Designing a minibinder against a Verrucomicrobiae response regulator receiver protein

A lone tryptophan sits in a loop of the binding site on this target, a response regulator receiver protein from Verrucomicrobiae. The surrounding loops and helices mix hydrophobic side chains with charged ones, mostly acidic.

The target sequence is: MMRPRILIVDDEPDIVELVSFNLRAEGYEVVTASNGLDAVTQANSLIPDLIVLDLMLPEMDGLSVCELLHRFPTTARIPIIMLTAWTSELSRLIGLDYGAEDYMTKPFSPRELVLRVKKTLQAHPARPDGNQLN

The starting binder, a helical protein of 84 residues, is: PLSPEERARYREMKAHFEALMEAIEEYLERDGGDIEEALGDPRLQRALALQSGLVELFSSGRADEITPEMFEQAARSYEEFLSQ

Predicted complex (target, then binder):
């Protein structure tokens, strides 16, 4: 049985630990990155099923990470949920301009994040070609 | 809501960001480019860091501190990356 793999990208260890604990409790496999360069590398290597991505990362911001991943065929389909401290006006611009699947403002409810992860994964199922006959 | 000046700064940041992403894509298409090698290049790292600084000013409500010189420096950095 394949567990969905979630990549959590945030440089705040307490956020990473909180989100990881809640997602693992729901049966997800969790991998983590604390900066944007590592996030791009891990996404290309591991091909996670979903990425939770903080906007504010050291060295390489989350918008740059999101756009780079959308330009590679192997990672372009991975849904990304952005975590942002931006106002709702700026968050709307992110949604229009950078193509994130969803976004949540900080501070956020871990329960709400888990529900959005679940909803997003349900909307982006694994490629069904192998199950077409079933 | 954003002021007219803040919206103009956002549009400039976005245009620069798109040019930076196109520069990275161009590099990767050249010599069978490797994303890990590109991201390790100090000229690209400088361009990404400048972009991240712009994003930080917007996220902290300090978009009025963005100057034309910051965009020129950012463009110079990715142009240097591409000129190799």

Every structure and every shift in binding described here is computed, and none is measured. Each candidate is built from the current lead, initially the starting binder, and compared with it.

True or false: changing Leu48 to Phe and Ser59 to Phe, both in helix 3, would boost predicted affinity. True, and this candidate becomes the current lead. Ser59 touches only the target's Trp86, whereas Phe59 also reaches Leu63, Ser91 and Ile94. Phe48 keeps contact with the target's Met60 and adds Ser64. The rings plausibly bury more hydrophobic surface, though neither can take the credit alone.

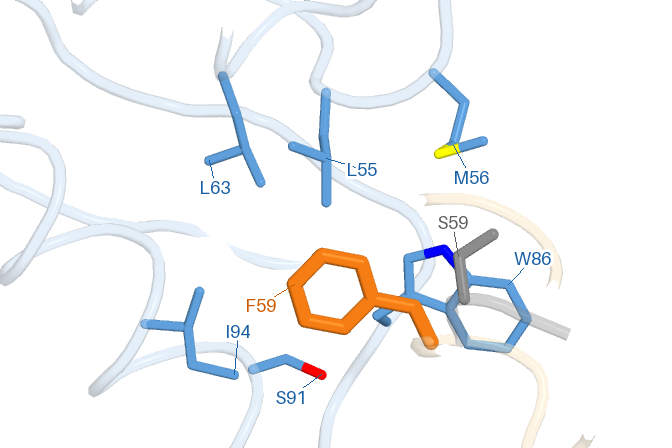
Ser59 to Phe, with the old side chain gray, the new one orange, and target residues including Leu63, Trp86 and Ile94 blue. Throughout, dashed lines are the polar contacts of just the one model drawn; a bond that most other predictions lack is treated as absent in the text.

Compare the Phe17 to Ile candidate with the current lead: which is predicted to bind more tightly? The candidate is, so the change is kept. In helix 1, Ile17 still rests against the target's Glu67 and Tyr98 but gives up Ser64. A smaller hydrophobic side chain may fit more comfortably, although the contacts alone do not explain the gain.

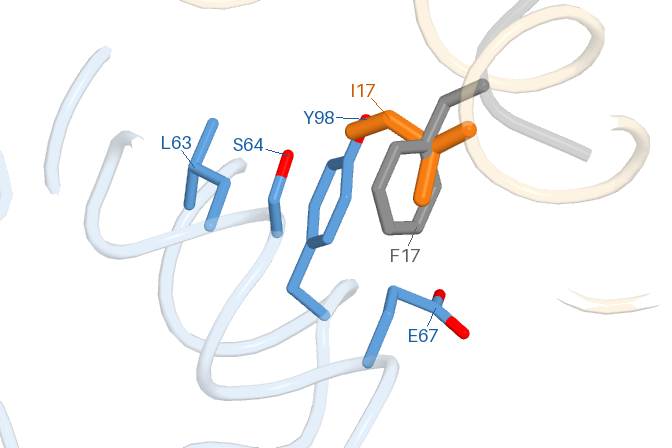
Phe17 to Ile, with target Leu63, Ser64, Glu67 and Tyr98.

In what direction, if any, would Glu25 to Asp with Phe48 to Val move predicted binding? Downward, so both are dropped. Asp25, in helix 1, preserves the salt bridge to the target's Arg71. Val48 holds the target's Met60 but loses Ser64, and the backbone hydrogen bond between binder Ala49 and target Glu59 disappears. Valine may be too short here, but its effect is not isolated.

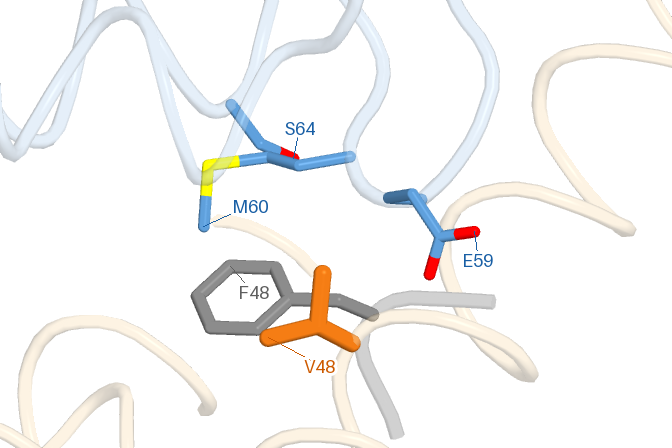
Phe48 to Val, with target Glu59, Met60 and Ser64.

Does the Met21 to Val candidate lose affinity? No, predicted affinity is about the same, and the current lead stays. From helix 1, valine reaches the target's Glu67, Leu68 and Arg71 as methionine does, missing only Ser64. A shorter nonpolar side chain seems to supply most of the useful packing.

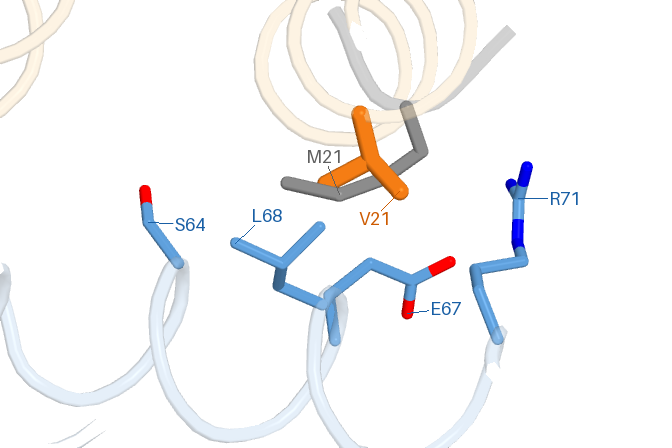
Met21 to Val, with target Ser64, Glu67, Leu68 and Arg71.

Is the Met13 to Arg candidate worth pursuing? No, it is predicted to bind worse. Met13, in helix 1, has no lasting contact with the target. Arginine forms a salt bridge with the target's Asp61, touches Leu63 and hydrogen bonds to Ser64 and Tyr98, while binder Ile17 loses that tyrosine. Partly burying a charge and disturbing nearby packing may cost more than the new bonds return.

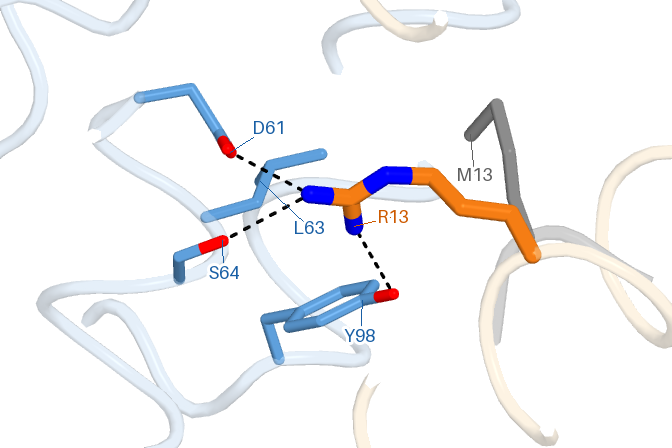
Met13 to Arg, with target Asp61, Leu63, Ser64 and Tyr98.

True or false: Tyr10 to Met with Gln51 to Thr would raise affinity. False; predicted affinity stays level, and neither is kept. In helix 1, Met10 retains the target's Ile94 but loses the contact with Tyr98 and the hydrogen bond to Asp97. Position 51, in helix 3, only grazes the target's Asp61 and Ser64 either way. Those lost interactions may be dispensable, unless the changes offset each other.

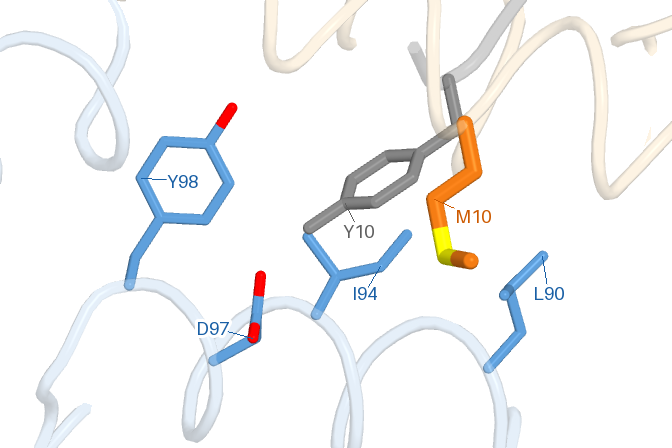
Tyr10 to Met, with target Leu90, Ile94, Asp97 and Tyr98.

Which is expected to bind more tightly, the Gln51 to Ile candidate or the current lead? The candidate, which takes over. Like glutamine, isoleucine hardly meets the target's Asp61 and Ser64, so direct contacts do not explain the gain. Among other shifts, neighboring binder Ser52 now touches the target's Met60, so Ile51 may help seat helix 3.

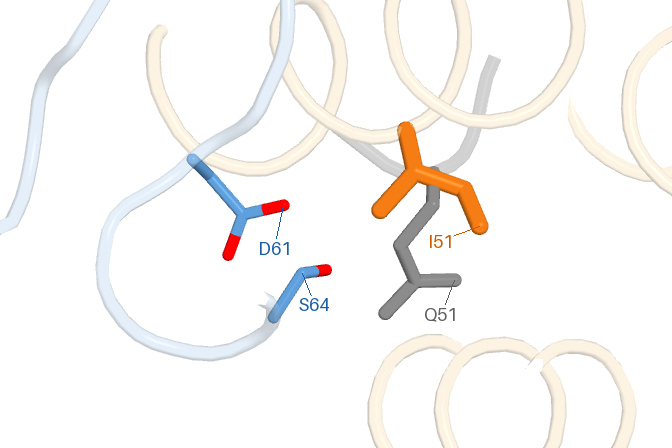
Gln51 to Ile, with target Asp61 and Ser64.

Which way, if at all, would Ile24 to Val move predicted binding? Downward, so Ile24 stays. This helix 1 isoleucine only brushes the target's Leu68, and valine actually makes steadier contact with it. The interface offers no clear cause; the missing carbon may matter to the binder's own packing.

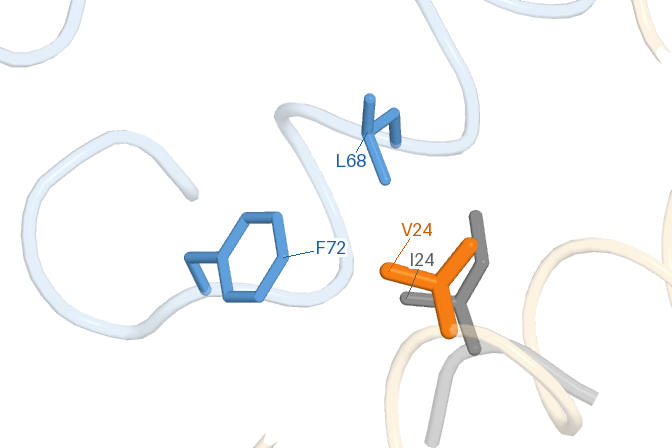
Ile24 to Val, with target Leu68 and Phe72.

Does the candidate with Glu25 to Ala and Gln73 to Ala lose affinity? Yes, predicted affinity falls, and it is set aside. Ala25 loses both the packing and the salt bridge with the target's Arg71. Position 73, in helix 4, has no stable target contact before or after, which makes the loss at position 25 the likelier cause.

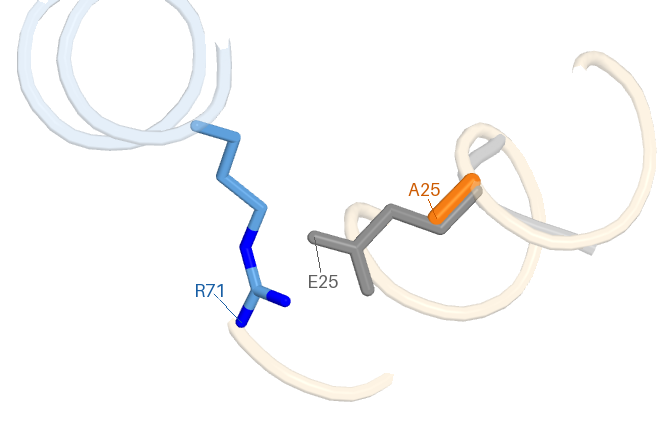
Glu25 to Ala, with target Arg71.

Is the Gln45 to Phe candidate worth pursuing? No, it is predicted to bind far worse. Gln45, in helix 3, lightly touches the target's Leu37 and Glu59. With phenylalanine the binder cannot be placed reliably, so its new contacts are unknown. A bulky ring may not fit this partly polar edge.

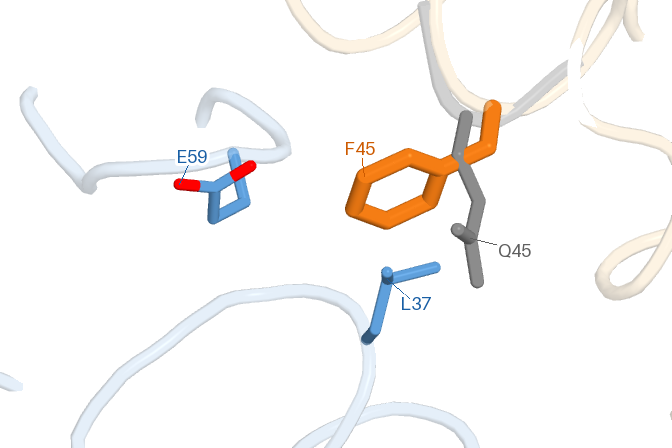
Gln45 to Phe, laid onto the earlier design's pose, with target Leu37 and Glu59.

True or false: Leu39 to Val with Ser52 to Lys would boost affinity. False; predicted affinity drops sharply, and both are discarded. In helix 2, Val39 keeps the target's Leu37 but loses Leu68. Lys52 lies against the target's Pro58, Glu59 and Asp61 without forming a salt bridge, giving up Met60 and serine's hydrogen bond to the Leu57 backbone. Binder Ala49 also loses its backbone hydrogen bond. Lysine may crowd this loop, though Val39 could share the blame.

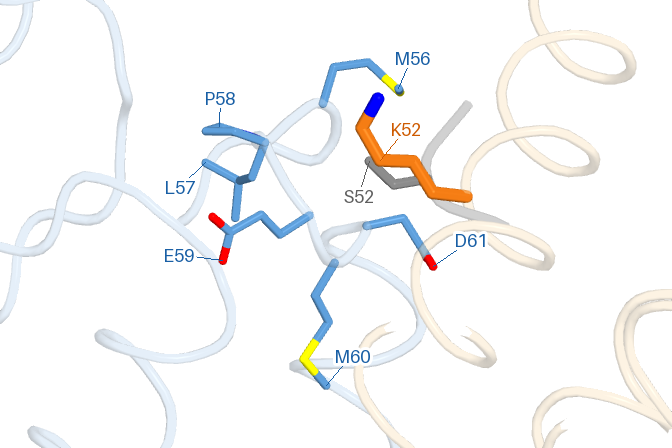
Ser52 to Lys, with the target's residues from Met56 through Asp61.

Compare the current lead with a candidate carrying Glu18 to Arg, Ile35 to Met and Phe48 to Met: which is predicted to bind more tightly? The current lead, which stands. Position 18, in helix 1, remains at the fringe near the target's Arg71, and position 35, in helix 2, keeps the target's Phe72. Met48 holds the target's Met60 but trades Ser64 for Leu37. Losing the rigid ring may hurt, but the effects cannot be separated.

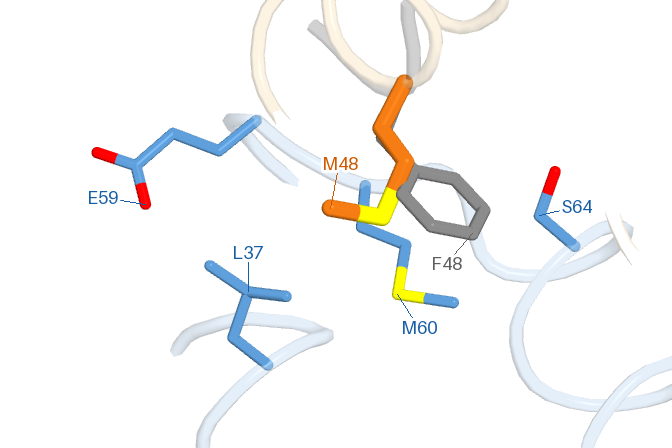
Phe48 to Met, with target Leu37, Glu59, Met60 and Ser64.

In what direction, if any, would Tyr10 to Phe, Ile35 to Tyr and Ala49 to Met move predicted binding? Steeply downward, so none is kept. In the current lead, Tyr10 hydrogen bonds to target Asp97, Ile35 meets target Phe72, and Ala49 pairs its backbone with that of target Glu59. The candidate yields no trustworthy complex. Since Met10 is tolerated without that Asp97 bond, added bulk at 35 or 49 is the stronger suspect.

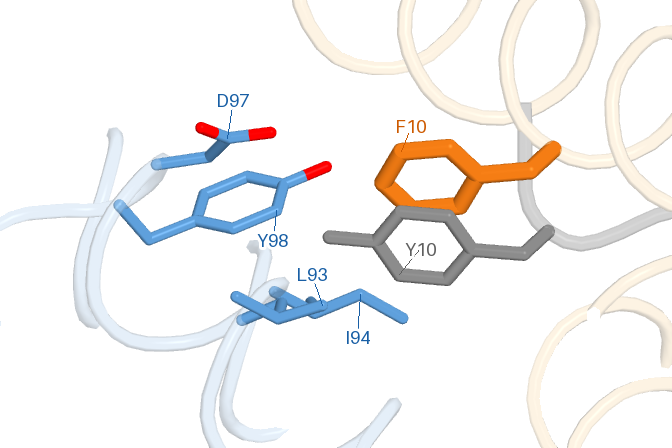
Tyr10 to Phe, with target Leu93, Ile94, Asp97 and Tyr98.

Does the Met21 to Tyr candidate lose affinity? Yes, the predicted loss is large, and Met21 stays. Methionine nestles among the target's Ser64, Glu67, Leu68 and Arg71, while tyrosine leaves the binder's placement uncertain. Given that valine is tolerated, this space probably accepts a smaller side chain but not a broad ring.

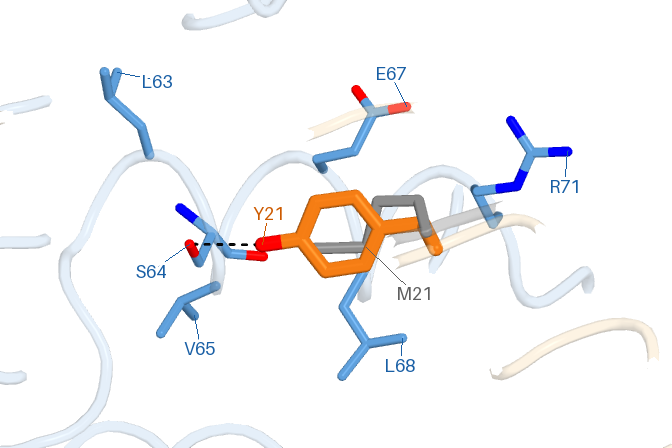
Met21 to Tyr, with target residues including Ser64, Glu67, Leu68 and Arg71.

Is the candidate with Ile35 to Leu, Ser52 to Ala and Glu56 to Arg worth pursuing? Yes, it is predicted to bind better and becomes the current lead. Leu35 keeps the target's Phe72. Ala52 loses the hydrogen bond to the target's Leu57 but stays against Met60 and Asp61. Where Glu56, in helix 3, only skims the target's Met56, arginine lies along it and hydrogen bonds to its backbone. A positive charge may also suit this acidic loop, although the gain belongs to the changes together.

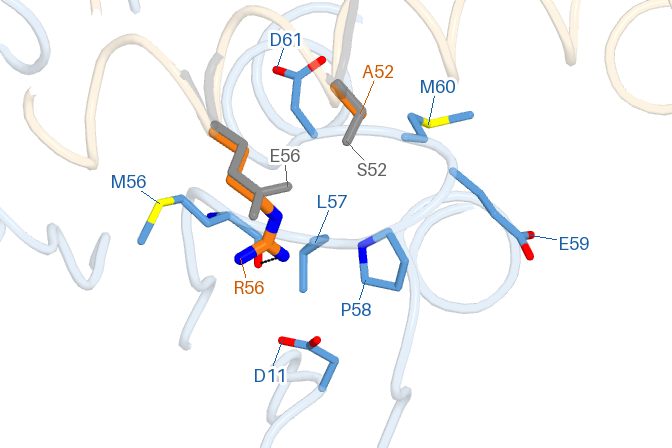
Ser52 to Ala and Glu56 to Arg, with target residues including Asp11, Met56, Met60 and Asp61.

True or false: Glu22 to Asp, Phe48 to Tyr and Phe59 to Val would raise affinity. False; predicted affinity is much lower, and the current lead stays. Asp22, in helix 1, turns a faint contact with the target's Arg71 into a salt bridge, and Tyr48 trades the target's Ser64 for Leu37. Val59 keeps the target's Met56 and gains Trp86 but loses Leu55, Leu63, Leu90 and Ile94. Vacating that hydrophobic pocket is a plausible cause, though it is not tested alone.

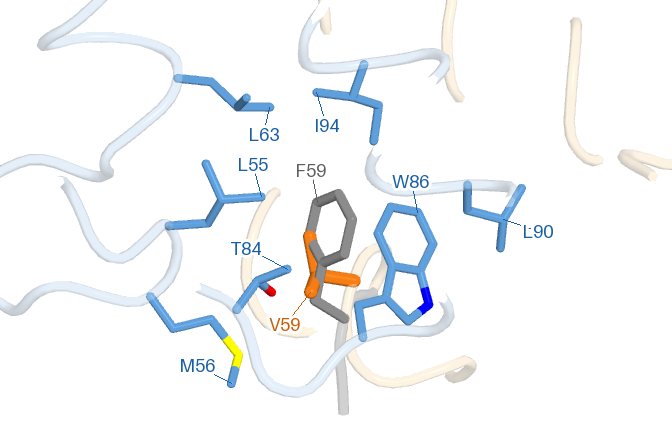
Phe59 to Val, with target residues including Leu55, Leu63, Trp86, Leu90 and Ile94.

The best design overall carries Phe17 to Ile, Ile35 to Leu, Leu48 to Phe, Gln51 to Ile, Ser52 to Ala, Glu56 to Arg and Ser59 to Phe. It is predicted to bind far better than the start, with a confidently modelled interface.

Its sequence is: PLSPEERARYREMKAHIEALMEAIEEYLERDGGDLEEALGDPRLQRAFALIAGLVRLFFSGRADEITPEMFEQAARSYEEFLSQ

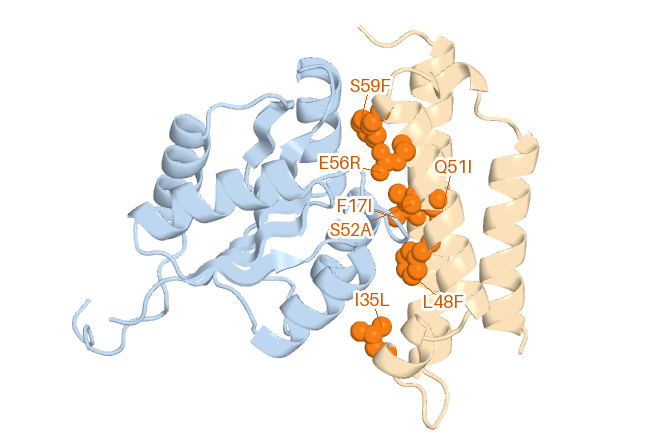
The whole final complex, with the target pale blue, the binder pale orange, and side chains that differ from the start as orange spheres.

The predictions favor a binder whose helix 3 presents Phe59 to the target's Leu55, Met56, Leu63, Leu90 and Ile94, and Phe48 to the target's Met60 and Ser64. Beside the target's acidic loop, they favor small residues at binder positions 49 and 52 and arginine at 56. All of these preferences come from combined changes, whereas isoleucine at 17 and at 51 each helps on its own. Elsewhere, the favored binder has a modest nonpolar side chain at 21, isoleucine at 24, glutamate at 25 facing the target's Arg71, and leucines at 35 and 39 against the target's Phe72 and Leu37.

The predictions disfavor aromatic rings at binder positions 21 and 45 and arginine at 13. With less certainty, they also disfavor lysine at 52 and replacing either phenylalanine at 48 or 59. New salt bridges do not rescue candidates that give up existing hydrophobic packing.